Designing a nanobody against Protein yippee-like 1

Our target is Protein yippee-like 1, from therian mammals: MVKMTKSKTFQAYLPHCHRTYSCIHCRAHLANHDELISKSFQGSQGRAYLFNSVVNVGCGPAEERVLLTGLHAVADIYCENCKTTLGWKYEHAFESSQKYKEGKFIIELAHMIKDNGW

Our starting binder is a nanobody: EVQLVESGGGLVQPGGSLTLSCAASGFTISDYVMAWYRQAPGKKRELVAGVFINGKAYYMDSVKGRFTISRDNAKNSVYLQMNSLRAEDTAVYYCAAETGDSPSATYWGQGTLVTVSS

The predicted pose of the binder on its target:
Amino acid sequence: MVKMTKSKTFQAYLPHCHRTYSCIHCRAHLANHDELISKSFQGSQGRAYLFNSVVNVGCGPAEERVLLTGLHAVADIYCENCKTTLGWKYEHAFESSQKYKEGKFIIELAHMIKDNGW
Amino acid sequence: EVQLVESGGGLVQPGGSLTLSCAASGFTISDYVMAWYRQAPGKKRELVAGVFINGKAYYMDSVKGRFTISRDNAKNSVYLQMNSLRAEDTAVYYCAAETGDSPSATYWGQGTLVTVSS
């Protein structure tokens, strides 16, 4: 059983003992460091991290975009609490070598802060 | 200078085993998804296996259960353990550091030849 914080808010919480990333604007939890799978991505605001899973994140509609590594269907993602733009979710990768990104989330470093457990 | 150097290729009989190594220099692999690709004569280069910075791995279907990718960030190295080798595994094997959708190109090694033949 995962130990939850004492907060009863409707946003999801990551366990206190984990290193966490939070929204820089509203401090809603976004991701556990253990879910970080790459630091070598780039967004419009600079460096970006690829996460296996995130919490408290809403998605816009998926759109096809030609990225540096080929055609992808991606959806912009936002902090569910404060609606600030965070990055994007890979919905589909048309190149087989890029399929490891499917279902994964990019959050730009400019939109997050290290929070608990650091 | 960024460099990836593969080693460990050679001639092996069907059913045999081989360990490939990839030593990186000029950058740290700790930020990157690391991967092995292969290219058989007359075929396109294809993804074989990859490993995320958190240590989780992914594999093409034909090698699942036979191949194991691993990384050692302290040694700046990546490995591919290949068991139960088959003739169709014959290829030049390349180590790669995936750069995601950043402006930087994927870093590639020069390749090491694996031949599976009786």
């Amino acid at each position: 059983m995962v130990k939850m914080t004492k907060s009863k808010t409707f946003q999801a919480y990551l366990p206190h003992c984990h290193r966490t990333y939070s929204c820089i604007h509203c401090r809603a939890h976004l991701a556990n460091h253990d879910e970080l799978i790459s630091k070598s991505f780039q967004g419009s605001q600079g460096r970006a991290y690829l996460f296996n899973s995130v919490v408290n994140v809403g998605c816009g509609p998926a759109e096809e975009r030609v990225l540096l590594t080929g055609l992808h269907a991606v959806a912009d993602i936002y902090c569910e609490n404060c609606k600030t733009t965070l990055g994007w979710k890979y919905e589909h990768a048309f190149e087989s070598s890029q399929k490891y990104k499917e279902g994964k989330f990019i959050i730009e470093l400019a939109h997050m802060i290290k929070d608990n457990g650091w | 200078e960024v460099q990836l150097v593969e080693s460990g290729g050679g001639l092996v009989q069907p059913g045999g085993s081989l360990t490939l190594s990839c030593a990186a220099s000029g950058f740290t692999i700790s930020d990157y998804v690391m991967a092995w690709y292969r290219q058989a004569p007359g075929k396109k280069r294809e993804l074989v296996a990859g490993v995320f910075i958190n240590g989780k791995a992914y594999y093409m279907d034909s090698v699942k259960g036979r191949f194991t990718i691993s990384r050692d960030n302290a040694k700046n190295s990546v490995y591919l353990q290949m068991n139960s080798l088959r003739a169709e595994d014959t290829a030049v094997y390349y180590c790669a550091a995936e750069t995601g959708d950043s402006p930087s190109a994927t870093y590639w090694g020069q390749g090491t030849l694996v031949t599976v033949s009786s």

We number sequentially along each chain, without an antibody scheme. The site includes the target's stretch from Asp34 to Gln42, a loop from Leu67 to Thr69, Tyr90 on a strand, and the helical residues Ser97, Tyr100 and Lys101. All structures and binding effects here are computed, not measured, and may be mistaken. Each candidate is built on the best design so far, the baseline, and compared with it.

We begin with D31E+I53W+D101F. The binder's Asp31 and Ile53 form backbone hydrogen bonds with target Lys39 and Ile37, respectively. Its Asp101 hydrogen-bonds to target Thr69 and Tyr90 and forms a salt bridge with Lys101. The candidate comes out behind in the prediction, with no reliable placement on the target. Phenylalanine cannot make aspartate's polar bonds, though any of the swaps could be responsible.

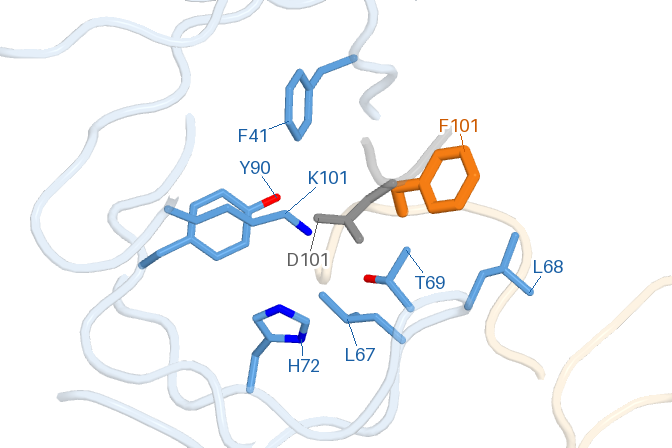
D101F, with the old side chain gray, the new one orange, and target residues including Thr69, Tyr90 and Lys101 blue. In every panel, a dashed line is a polar contact in that particular model; a bond that most other predictions lack is treated as absent in the text.

Next is Y58F+G100K+D101K. Binder Tyr58 rests against target Tyr100, Gly100 grazes target Ser40, Phe41, Thr69 and Tyr100, and Asp101 holds that polar network. Together the swaps are predicted to diminish binding greatly. No dependable complex emerges, and one plausible cause is a positive charge facing target Lys101.

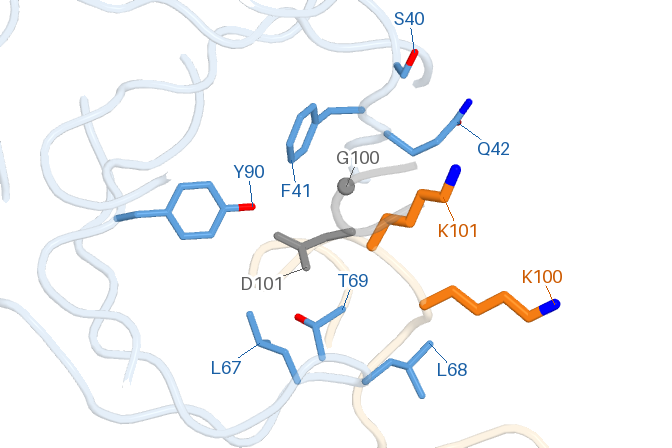
D101K and G100K, with target Phe41, Thr69 and Tyr90.

V33M changes a CDR1 valine that only brushes target Ile37, Ser38 and Tyr100. It comes out behind in the prediction. Its placement is uncertain, so we can only suspect that the long, flexible methionine fits this space poorly.

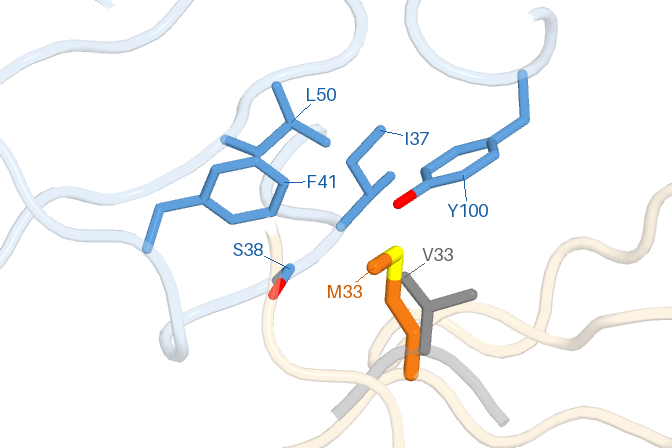
V33M, with target Ile37, Ser38 and Tyr100.

Now consider N54M+K56V+G100Q. All three original residues touch the target lightly: Asn54 at target Asp34, Leu36 and Ile37, Lys56 at target Asn52, and Gly100 as before. Predicted binding diminishes sharply, and the model finds no convincing arrangement. Greasy side chains may not suit this partly polar edge, or glutamine may crowd CDR3.

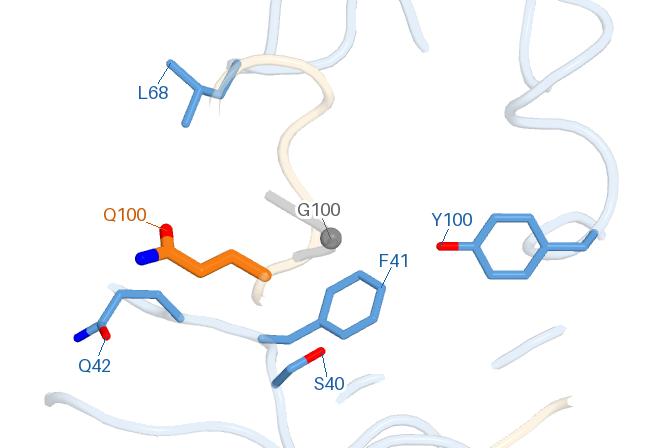
G100Q laid onto the earlier design's pose, with target Ser40, Phe41 and Gln42.

In N54T+E98D+S104D, binder Asn54 makes those light contacts, Glu98 has a backbone hydrogen bond to target Ser40, and Ser104 has no steady partner. The prediction puts this candidate far behind, without a trustworthy structure. Even modest swaps might reshape the loops, but we cannot tell which matters.

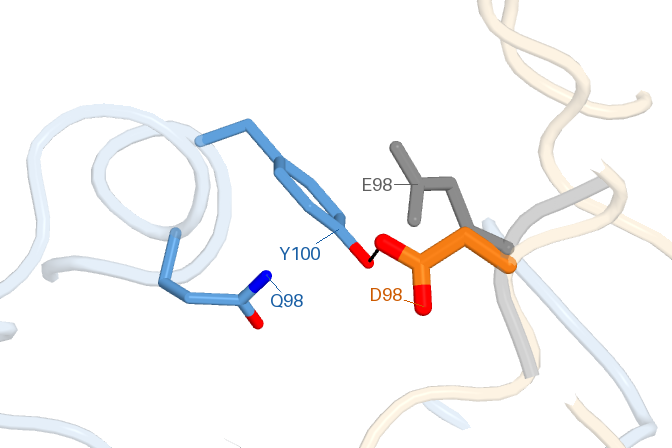
E98D, with target Gln98 and Tyr100.

T99Y replaces a CDR3 threonine that skims target Ser40 and Phe41. The swap is predicted to diminish binding. New contacts cannot be assigned, but perhaps the ring needs more room than the loop offers.

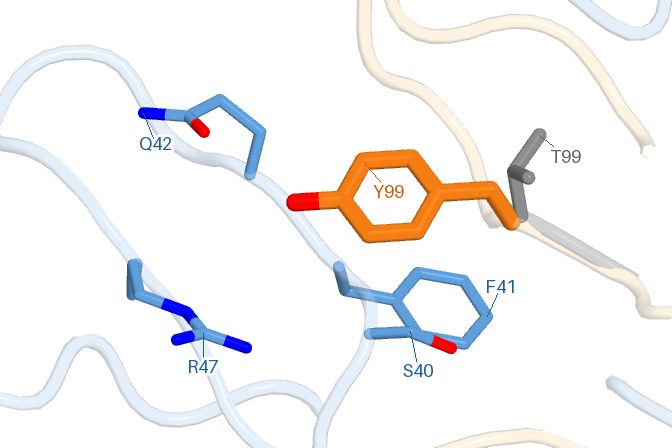
T99Y, with target Ser40, Phe41 and Gln42.

With I53L, we alter the CDR2 residue that lies along target Leu36 through Lys39 and pairs its backbone with Ile37. This comes out behind in the prediction, with no settled pose. Leucine matches isoleucine in size, so where the side chain branches probably matters.

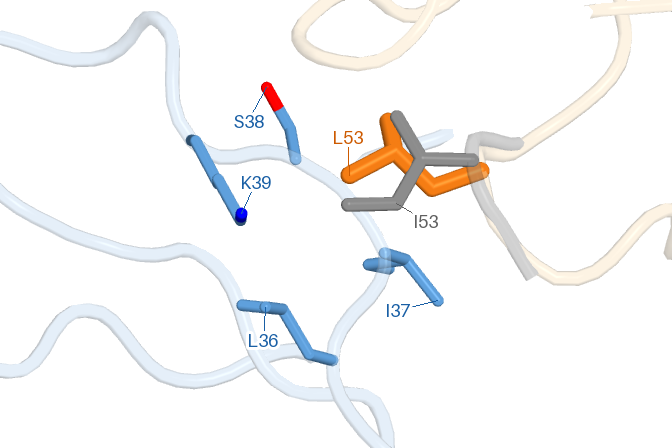
I53L, with target Leu36, Ile37, Ser38 and Lys39.

N54F+G100L+S102E changes the binder's lightly engaged Asn54 and Gly100, along with Ser102, which grazes target Ser40, Gln42 and Leu68. Binding is predicted to diminish. The complex is uncertain, although added bulk at close quarters is a reasonable suspect.

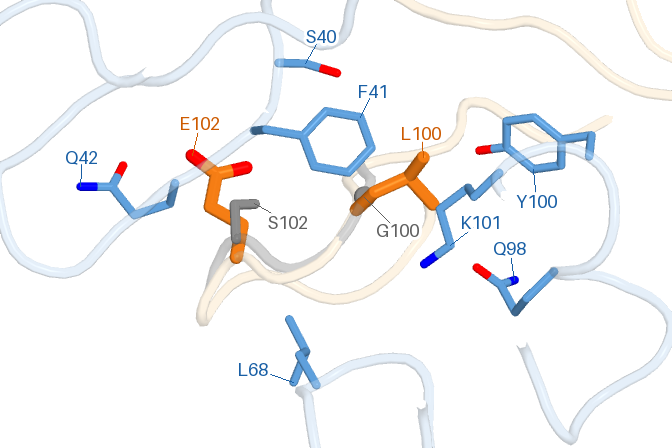
G100L and S102E, with target Ser40, Gln42 and Leu68.

Then comes D31Y+F52Y+S104Y. Binder Asp31 sits against target Lys39, Phe52 presses on target Ile37 and Tyr100, and Ser104 makes no lasting contact. The candidate falls behind in the prediction and cannot be placed confidently. Losing an acid near lysine, or adding a hydroxyl to a hydrophobic contact, could each be costly.

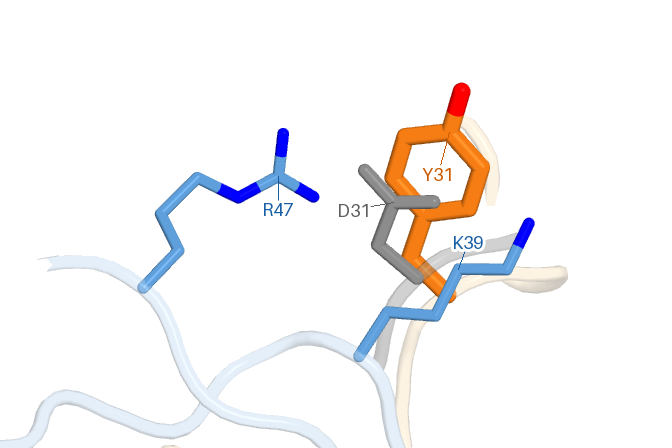
D31Y, with target Lys39 and Arg47.

N54L+G100Y+P103A revisits the glancing contacts of binder Asn54 and Gly100 and replaces Pro103, which leans on target Gln42. It comes out far behind in the prediction, with no reliable geometry. Replacing both a glycine and a proline may change the shape CDR3 prefers.

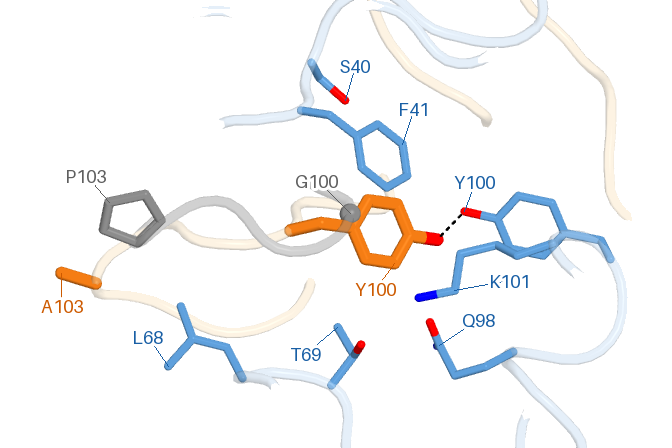
G100Y and P103A, with target Phe41, Leu68 and Tyr100.

Still working from the starting design, we try Y32H, at a CDR1 tyrosine resting on target Ser40. Predicted binding is about unchanged, and the baseline stays. Histidine rests on the same serine, suggesting that either ring can serve.

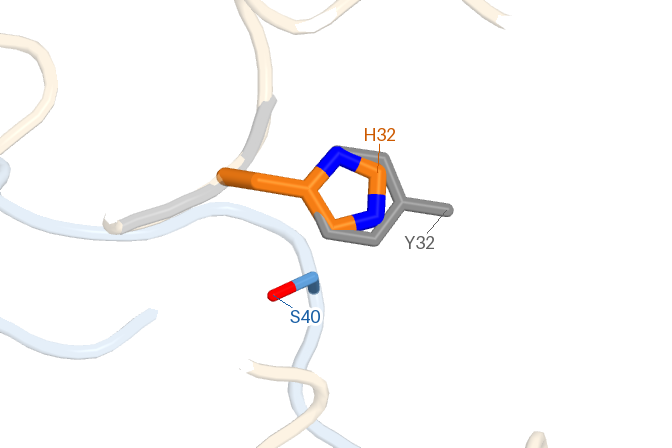
Y32H, with target Ser40.

V33I returns to the valine just within reach of target Ile37, Ser38 and Tyr100. It is predicted to boost binding greatly and becomes the baseline. Isoleucine now sits firmly against Ser38 and Tyr100. Its extra carbon probably fills a small gap while keeping valine's branch next to the backbone, which methionine lacks.

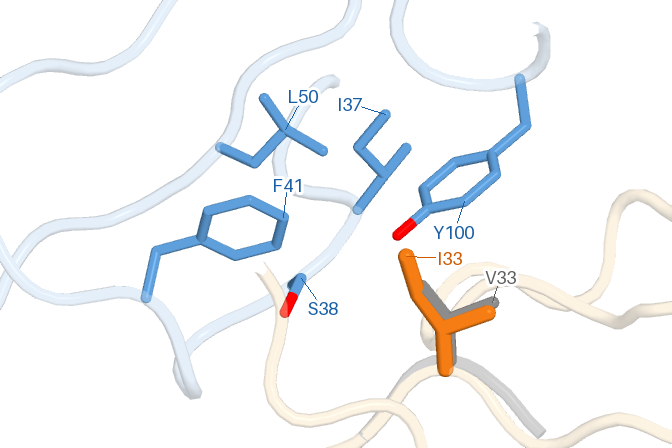
V33I, with target Ile37, Ser38 and Tyr100.

On that baseline, K56R changes a CDR2 lysine with no steady target contact. The candidate comes out about level in the prediction and is not kept. Arginine forms a salt bridge with target Glu35 and touches Asn52. Such contacts may only repay the cost of shedding water and ordering a long side chain.

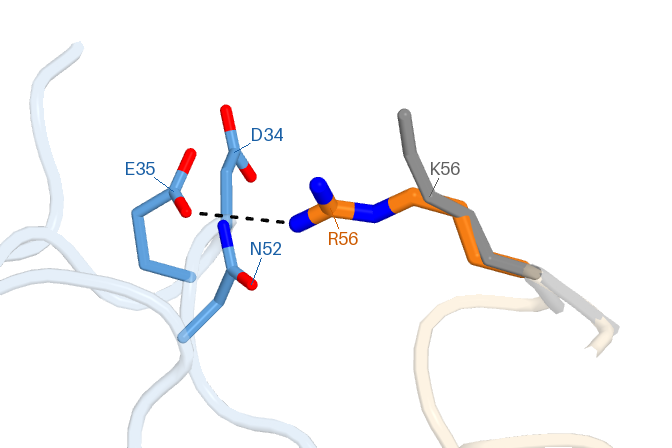
K56R, with target Asp34, Glu35 and Asn52.

S30D+K56R+S104E changes one residue in each CDR, none in steady contact with the target. It comes out ahead in the prediction, and all three swaps join the baseline. Arg56 hydrogen-bonds to target Asn52, while neither new acid finds a lasting partner. Since K56R alone makes little difference, the contacts do not explain the gain. Longer-range electrostatics or loop shape might contribute.

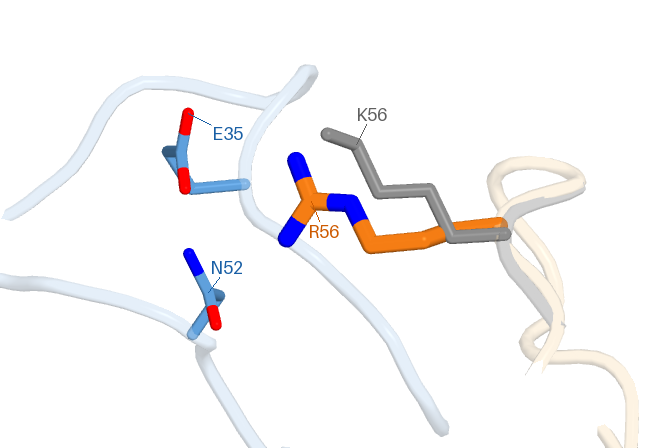
K56R, with target Glu35 and Asn52.

Now take I33S+R56D+P103I. In this baseline, binder Ile33 meets target Ser38 and Tyr100, Arg56 bonds to target Asn52, and Pro103 lies against target Leu68. The swaps are predicted to diminish binding severely, leaving no credible pose. Lost hydrophobic packing, an acid near target Glu35 and a looser CDR3 are all possible causes.

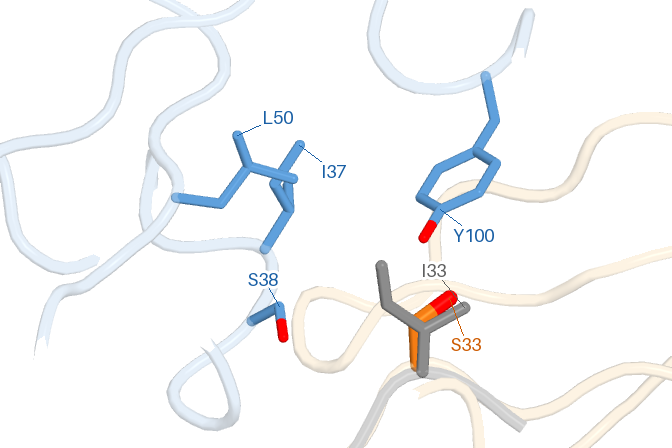
I33S, with target Ile37, Ser38 and Tyr100.

Y58E replaces the binder tyrosine that lies against target Tyr100. It comes out far behind in the prediction. Glutamate forms a salt bridge with target Lys104 instead, which apparently cannot make up for the lost aromatic packing.

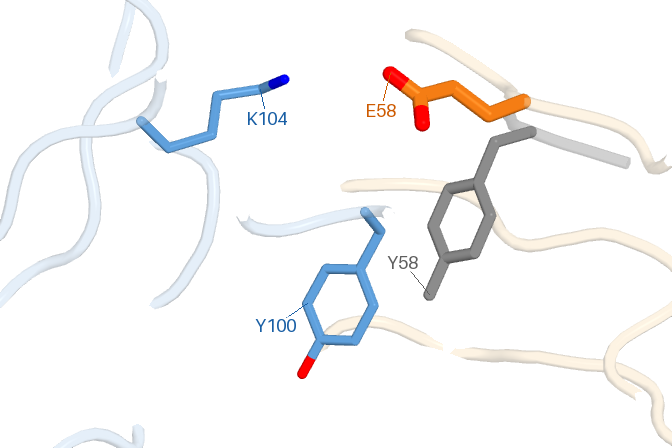
Y58E, with target Tyr100 and Lys104.

The best design overall carries S30D+V33I+K56R+S104E. It comes out far ahead of the start in the prediction, with a confidently modelled interface. Here is its sequence: EVQLVESGGGLVQPGGSLTLSCAASGFTIDDYIMAWYRQAPGKKRELVAGVFINGRAYYMDSVKGRFTISRDNAKNSVYLQMNSLRAEDTAVYYCAAETGDSPEATYWGQGTLVTVSS

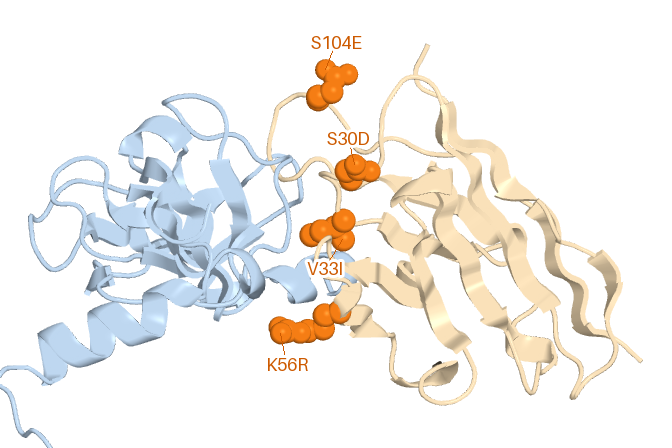
The final complex, with the target pale blue, the binder pale orange, and side chains that differ from the start as orange spheres.

So what does this target want? The predictions favor a closely fitted hydrophobic patch, with binder Ile33, Phe52 and Tyr58 around target Tyr100, and Ile53 along target Leu36 through Lys39. Single swaps give the clearest evidence: isoleucine over valine or methionine at 33, isoleucine over leucine at 53, and tyrosine over glutamate at 58. Position 32 accepts either tyrosine or histidine.

Around that patch, the favored design keeps backbone hydrogen bonds from binder Asp31, Ile53 and Glu98, and a short acid at 101 facing target Thr69, Tyr90 and Lys101. Arginine at binder position 56 and acids at 30 and 104 are favored as a set.

The predictions argue against a bulky ring at binder position 99 and against trading the aromatic contact at 58 for a salt bridge. They also favor leaving binder Asn54, Gly100, Asp101 and Pro103 alone, though those positions are only ever changed alongside others.